# A nanobody against an Hpt domain protein from Chitinimonas

The nanobody covers two helical stretches and the loop between them on an Hpt domain-containing protein from Chitinimonas. One helix offers a largely nonpolar face with a tryptophan, the loop carries acidic side chains, and the other helix presents several arginines.

Target sequence, possibly one domain of the protein: MMDLHGNTTEFQERLLATFWREAQGHIDAMTPLLAWLEPAASGDNQVRALERLFREAHGLKGAAQVVDRPEIAAQSRQLERLVMSVRQCEQPITSAQAAALIDAVAATQHAVLRDKQG

Starting nanobody: EVQLVESGGGLVQPGGSLRLSCAASGVISSSADAGWFRQAPGKGREFVATHLRSDGSVRTNYADSVKGRFTISRDNAGNSVYLQMNSLRAEDTAVYYCLFMQPSPSDPGDIDLYWGQGTQVTVSS

Here is the predicted structure of the unmutated complex.
Amino acid sequence: MMDLHGNTTEFQERLLATFWREAQGHIDAMTPLLAWLEPAASGDNQVRALERLFREAHGLKGAAQVVDRPEIAAQSRQLERLVMSVRQCEQPITSAQAAALIDAVAATQHAVLRDKQG
Amino acid sequence: EVQLVESGGGLVQPGGSLRLSCAASGVISSSADAGWFRQAPGKGREFVATHLRSDGSVRTNYADSVKGRFTISRDNAGNSVYLQMNSLRAEDTAVYYCLFMQPSPSDPGDIDLYWGQGTQVTVSS
């Protein structure tokens, strides 16, 4: 029965370290996609960028839920829902939609960076 | 595999100009899109400009903070992208990264993104 409490602590530390690495990967992957979300960028690559942004938000939401990080999960969910609504229109995104996506990505990235610090 | 190399960075006074270049050393699709991003110390990467070719025409887009001062352009072959930066300001100090974006050959619903290693731009008196 030696070190059972210590083994639990080590497991939690590994889980969090894995989460921060994965979360950093998600938010880093979001930044380049923003360039293709402007109305002027309409086309097949914009569709691909929206699909990728959805996947990154969805993955971050799931990971944050596993490690009980509710602010990150909430921001990721808001971003995920906004991306889905834009995808469903099947029209070039508007300037208002682009601004909202940019703001939602920034909020998600800030939530990860703030939580990671402390 | 595709590698991107940025050049043209350096130290410049406020109000000065620089021209950044980015060359791809691999196969880039003729329909690939290109762009420039930047990262100031302690901040995340920020969109600067895009040069889009994927729909068969050329379209450009700029971040509001650089519109009217920066111009993105591309060579005819499409393997090089440029950023002409005029009227530079201290807040333009950052590492500048180019990127290319194209459909993934193995998964057409996905994208391949290629980043350069970055070139430093410092705007200081």
């Amino acid at each position: 029965m030696m070190d059972l409490h210590g083994n639990t602590t080590e497991f939690q530390e590994r889980l969090l370290a894995t989460f921060w690495r994965e979360a950093q990967g998600h938010i880093d992957a979001m930044t380049p996609l923003l360039a293709w979300l402007e109305p002027a960028a309409s086309g097949d690559n914009q569709v691909r960028a929206l699909e990728r942004l959805f996947r990154e938000a969805h993955g971050l939401k799931g990971a944050a839920q596993v490690v009980d990080r509710p602010e990150i999960a909430a921001q990721s969910r808001q971003l995920e829902r906004l991306v889905m609504s834009v995808r469903q229109c099947e029209q070039p995104i508007t300037s208002a939609q682009a601004a909202a996506l940019i703001d939602a990505v920034a909020a998600t990235q800030h939530a990860v960076l703030r939580d990671k610090q402390g | 595999e595709v590698q991107l190399v940025e050049s043209g960075g350096g130290l410049v006074q406020p109000g000065g100009s620089l021209r950044l270049s980015c060359a791809a050393s691999g196969v880039i699709s003729s329909s690939a899109d290109a762009g420039w991003f930047r990262q100031a110390p302690g901040k995340g990467r920020e969109f600067v400009a895009t040069h889009l070719r994927s729909d068969g025409s050329v379209r450009t887009n700029y971040a509001d903070s650089v519109k009217g001062r920066f111009t993105i352009s591309r060579d005819n072959a499409g393997n090089s992208v440029y950023l002409q930066m005029n009227s530079l300001r201290a807040e333009d100090t950052a590492v500048y990264y180019c990127l290319f974006m194209q459909p993934s050959p193995s998964d057409p619903g996905d994208i391949d993104l290629y980043w350069g290693q970055g070139t430093q731009v410092t705007v200081s008196s």

All structures and binding outcomes here come from computational prediction, not measurement. Residues are numbered sequentially along each chain, without an antibody numbering scheme.

At the start, the nanobody's framework rests on the target's Thr31, Pro32 and Ala35, all three CDR loops meet target Trp36, and CDR3 reaches target Arg48 and Arg55. Each trial mutates the working design, the best so far, and is judged against it.

## 1. Position 101

In a word, the prediction for methionine 101 to arginine is worse. The CDR3 methionine lies against the target's Trp36 and Ala49, whereas the variant cannot be placed reliably. A positive charge probably suits this nonpolar spot poorly, and methionine stays.

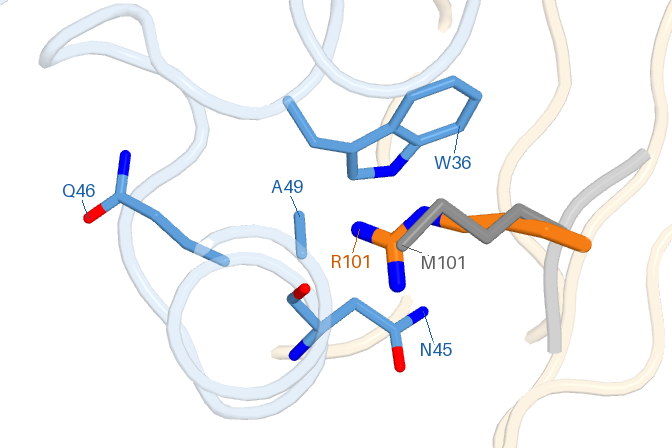
Methionine 101 (gray) to arginine (orange), overlaid on the earlier pose, with target Trp36, Asn45, Gln46 and Ala49 in blue. These views use one predicted model apiece and draw its polar contacts as dashes; a bond that most other predictions lack is treated as absent in the text.

## 2. Position 52

For leucine 52 to lysine, predicted affinity improves on the working design. The CDR2 leucine touches target Trp36 and Ala41. Lysine keeps the Trp36 contact, adding a hydrogen bond to the target's Ala35 backbone and a salt bridge to its Glu38. Binder Arg59 and Asn61 also engage Glu38, although Arg59 loses its bond to the target's Ser42 backbone. A long hydrocarbon stem with a charged tip seems to serve both ring and acid. Lysine is carried forward.

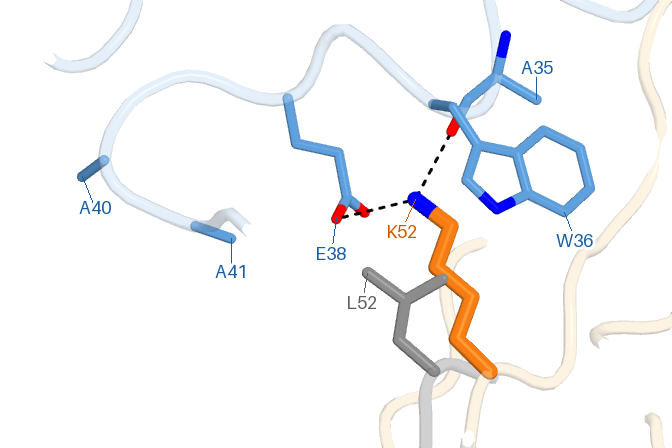
Leucine 52 to lysine, with target Ala35, Trp36, Glu38 and Ala41.

## 3. Position 103

On changing proline 103 to threonine, binding is expected to weaken sharply. Proline rests against target Arg48, and without it no dependable binding pose emerges. Its rigid ring may also hold CDR3 in shape. Proline is retained.

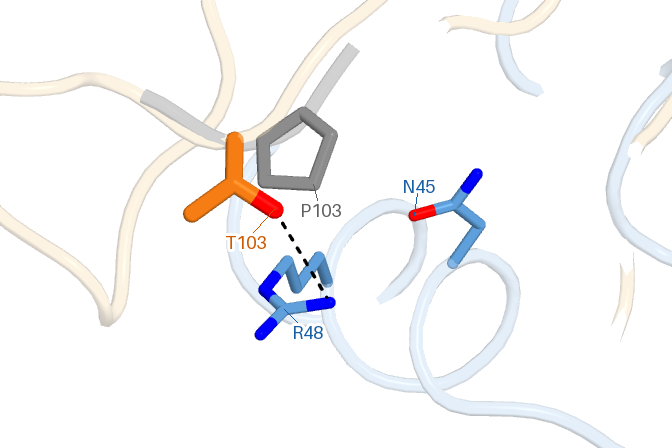
Proline 103 to threonine, beside target Asn45 and Arg48.

## 4. Positions 52, 101 and 103

The computed verdict on lysine 52 to isoleucine, methionine 101 to leucine and proline 103 to aspartate is much worse. The mutations remove the charge paired with target Glu38, the methionine now against target Pro32, Leu33 and Trp36, and the proline on target Arg48. The resulting pose is uncertain. Losing proline may be enough, given trial 3, but the effects cannot be separated. None is kept.

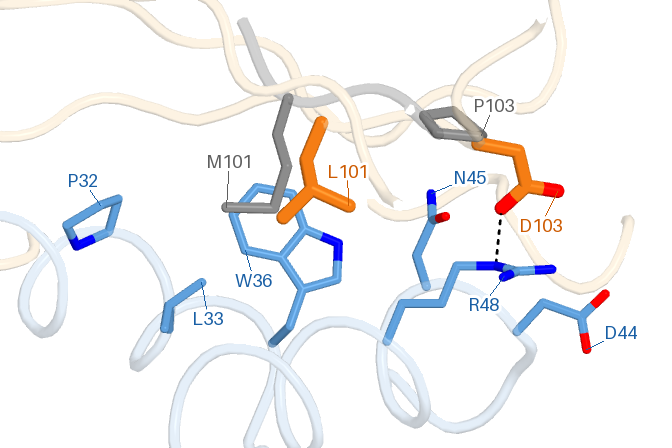
Methionine 101 to leucine and proline 103 to aspartate, with target Pro32, Leu33, Trp36 and Arg48.

## 5. Position 31

With serine 31 to arginine, predicted affinity stays about level. The CDR1 serine's backbone hydrogen-bonds to target Asn45, while arginine finds no lasting partner. That bond appears to contribute little, and the working design keeps serine.

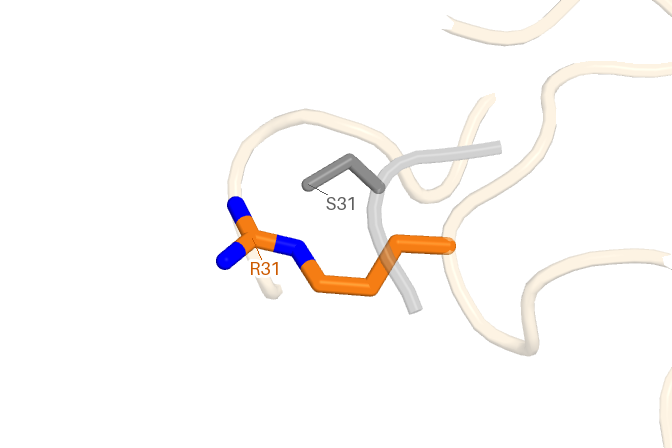
Serine 31 to arginine, with no target residue near enough to draw.

## 6. Position 107

Mutating aspartate 107 to asparagine is expected to weaken binding. Neither residue holds a steady contact with the target, so the contacts do not explain the decline. Aspartate remains in CDR3.

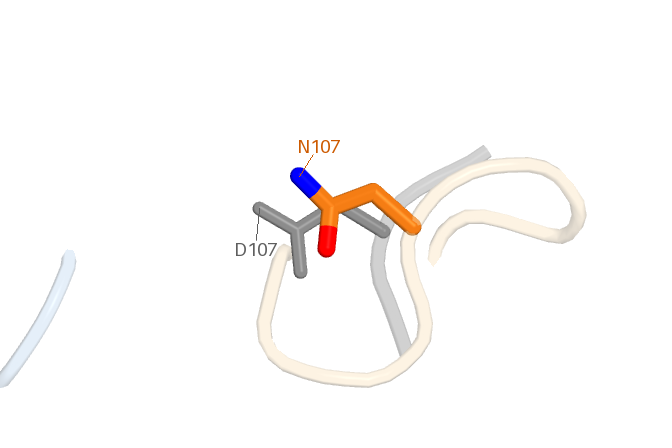
Aspartate 107 to asparagine, with no target residue within drawing range.

## 7. Positions 52, 101 and 111

Taken together, lysine 52 to arginine, methionine 101 to glycine and isoleucine 111 to leucine earn a one-word prediction: better. The new arginine keeps contact with target Trp36 and the salt bridge to Glu38, but not the bond to Ala35. Glycine only grazes the target. Where isoleucine meets target Asn45, Arg48 and Arg52, leucine meets Trp36, Asn45, Arg48 and Ala49.

Binder Leu113 also reaches Trp36, and binder Phe37 gains contact with Ala35. In exchange, binder Thr50 leaves Trp36, and binder Arg59 and Asn61 lose their polar bonds to Glu38. Removing methionine may let the leucines close around the tryptophan, though no single mutation can take the credit. All three are carried forward.

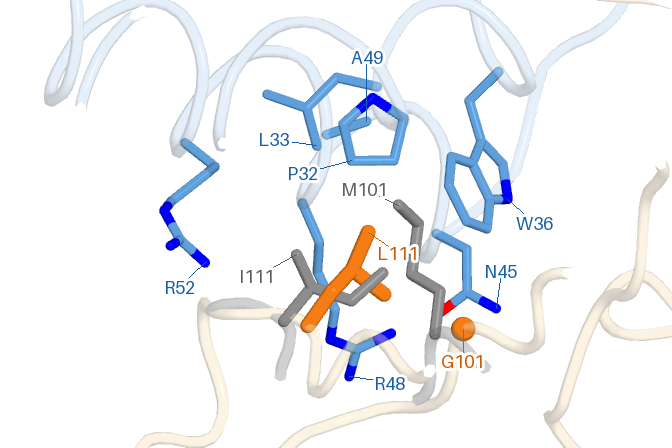
Isoleucine 111 to leucine and methionine 101 to glycine, with target Trp36, Asn45, Arg48, Ala49 and Arg52.

## 8. Positions 59, 108 and 110

For arginine 59 to serine, proline 108 to tryptophan and aspartate 110 to tryptophan, modelled affinity falls steeply. Beforehand, Arg59 touches target Ala41, the Pro108 backbone bonds to target Arg48, and Asp110 pairs with target Arg52 and Arg55. The variant has no trustworthy placement. Trading an acid for a bulky ring beside those arginines is one plausible cause. The set is discarded.

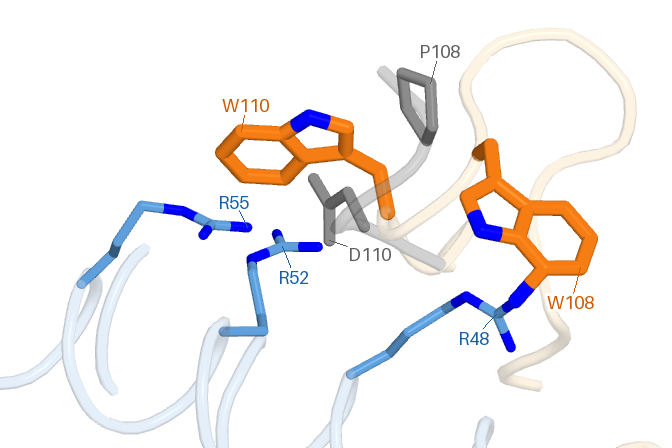
Aspartate 110 to tryptophan and proline 108 to tryptophan, with target Arg48, Arg52 and Arg55.

## 9. Position 55

On changing aspartate 55 to glycine, binding is predicted to strengthen. This CDR2 position only skims the target loop, at Ser42 and Gly43 before and at Gly43 and Asp44 after. Elsewhere, binder Leu111 gains a backbone hydrogen bond to target Arg52. Glycine may relieve repulsion from the acidic loop or let CDR2 turn more easily. It joins the working design.

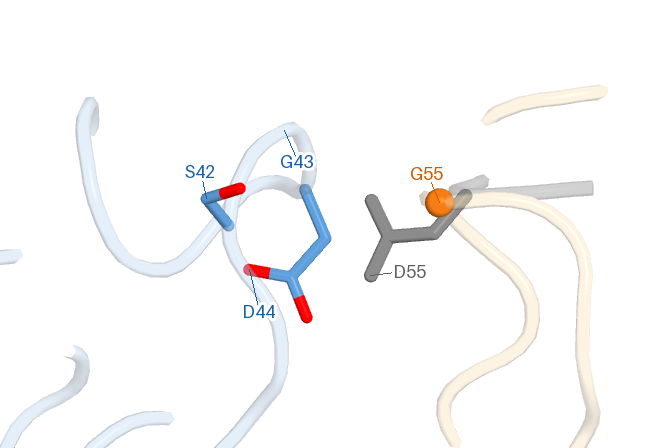
Aspartate 55 to glycine, near target Ser42, Gly43 and Asp44.

## 10. Position 33

In short, aspartate 33 to methionine is predicted to be far worse. The CDR1 aspartate sits against target Trp36 and hydrogen-bonds to both it and Asn45. Methionine's side chain cannot replace those bonds, which may be why no convincing pose is found. Aspartate stays.

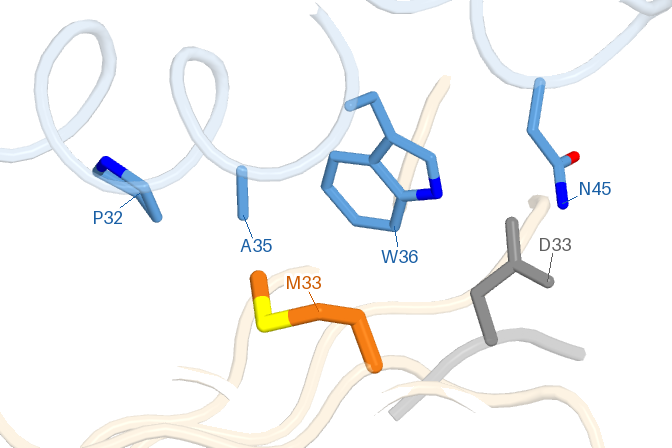
Aspartate 33 to methionine, with target Pro32, Ala35, Trp36 and Asn45.

## 11. Position 111

Leucine 111 to phenylalanine brings a large decline in computed affinity. Leucine fits among target Trp36, Asn45, Arg48 and Ala49, while the variant's position is unresolved. The space accepts isoleucine or leucine but is probably too tight for an aromatic ring. Leucine is kept.

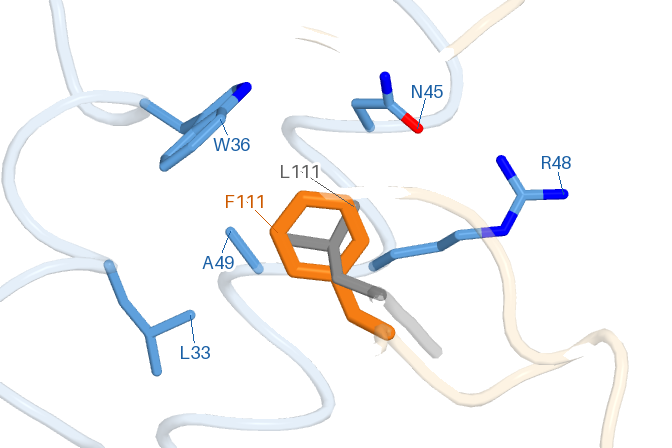
Leucine 111 to phenylalanine, among target Leu33, Trp36, Asn45, Arg48 and Ala49.

## 12. Positions 59, 103 and 108

With arginine 59 to histidine, proline 103 to histidine and proline 108 to glutamate, binding is expected to weaken greatly. Arg59 by now only brushes target Ala40, but both prolines engage target Arg48. The variant yields no reliable complex, perhaps because CDR3 loses rigidity, although the mutations are not tested apart. The working design stands.

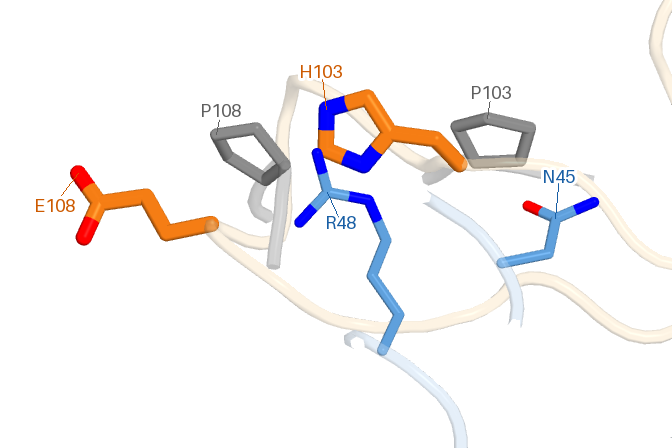
Proline 103 to histidine and proline 108 to glutamate, with target Asn45 and Arg48.

## 13. Position 33

The predicted verdict on aspartate 33 to asparagine is much worse. Asparagine is similar in size to the aspartate that bonds to target Trp36 and Asn45, yet no clear pose survives. Together with trial 10, this suggests that the site needs the carboxylate itself, which is retained.

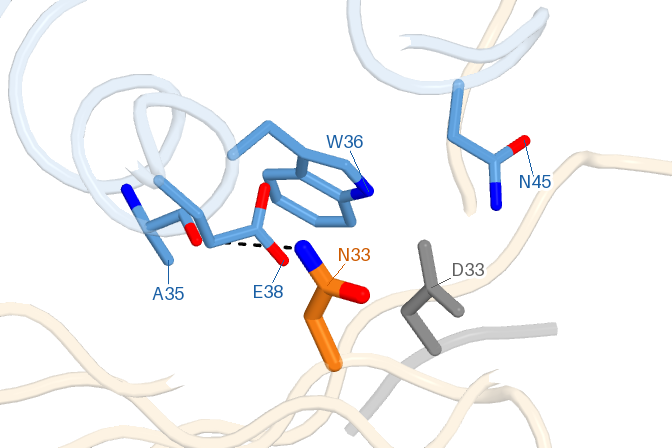
Aspartate 33 to asparagine, with target Ala35, Trp36, Glu38 and Asn45.

## 14. Positions 52, 102 and 109

For arginine 52 to lysine, glutamine 102 to leucine and glycine 109 to aspartate, predicted affinity drops far below that of the working design. Binder Arg52 by now pairs with target Glu38 and Asp44. Lysine keeps Glu38 and Trp36 but misses Asp44, and bonds to the target's Ala35 backbone as binder Thr50 loses its bond there.

Leu102 gives up glutamine's faint contact with target Asn45. Asp109, like glycine, lies at the edge of target Arg48 and Glu51. The lost salt bridge or repulsion from Glu51 could contribute, but neither is isolated. All three mutations are dropped.

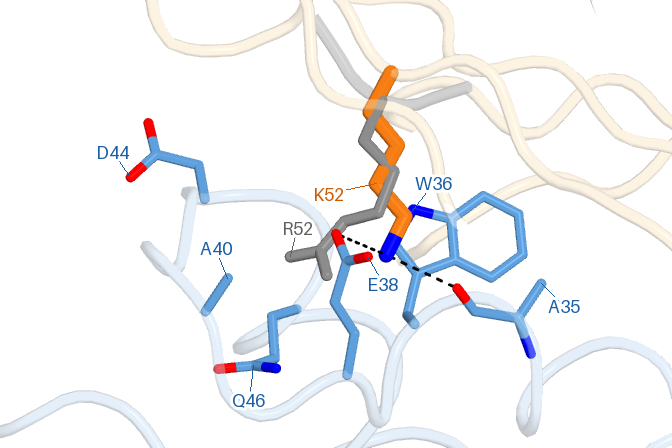
Arginine 52 to lysine, with target Ala35, Trp36, Glu38 and Asp44.

## 15. Positions 50, 54 and 103

When threonine 50 to isoleucine, serine 54 to threonine and proline 103 to phenylalanine are applied, modelled binding weakens markedly. Thr50 hydrogen-bonds to the backbone of target Ala35, Ser54 bonds to that of target Asn45, and Pro103 rests on target Arg48. The variant cannot be positioned with confidence. Losing proline is again a likely contributor, though the CDR2 changes may also matter. None is adopted.

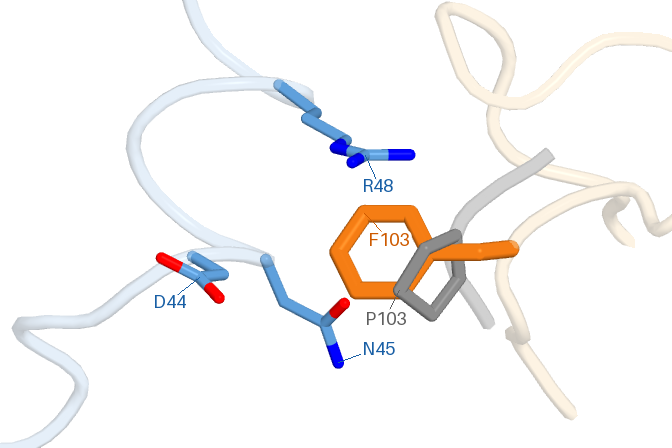
Proline 103 to phenylalanine, with target Asp44, Asn45 and Arg48.

## What the target asks of a binder

The best design overall comes from trial 9 and is predicted to bind far better than the start, with a confidently modelled interface. Its net mutations are leucine 52 to arginine, aspartate 55 to glycine, methionine 101 to glycine and isoleucine 111 to leucine.

Final nanobody: EVQLVESGGGLVQPGGSLRLSCAASGVISSSADAGWFRQAPGKGREFVATHRRSGGSVRTNYADSVKGRFTISRDNAGNSVYLQMNSLRAEDTAVYYCLFGQPSPSDPGDLDLYWGQGTQVTVSS

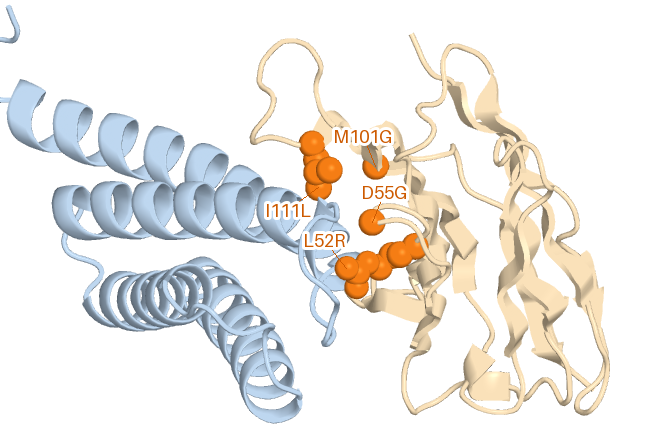
The final complex, with the target pale blue, the binder pale orange and side chains that differ from the start as orange spheres.

The predictions favor surrounding target Trp36 with aliphatic side chains, here binder Leu99, Leu111 and Leu113, while binder Asp33 hydrogen-bonds to it and to target Asn45. The framework aromatics Phe37, Phe47 and Trp115 cover the neighboring helix face.

On either side, they favor complementary charge: binder Arg52 against target Glu38 and Asp44, and binder Asp110 against target Arg52 and Arg55. The favored binder also has prolines at 103 and 108 beside target Arg48, small hydroxyl residues at 50 and 54, and glycines at 55 and 101, although the evidence for several of these comes only from combined mutations.

In the binder, the predictions argue against replacing Asp33 or Pro103, neutralizing Asp107, placing arginine at 101 or putting an aromatic ring at 111.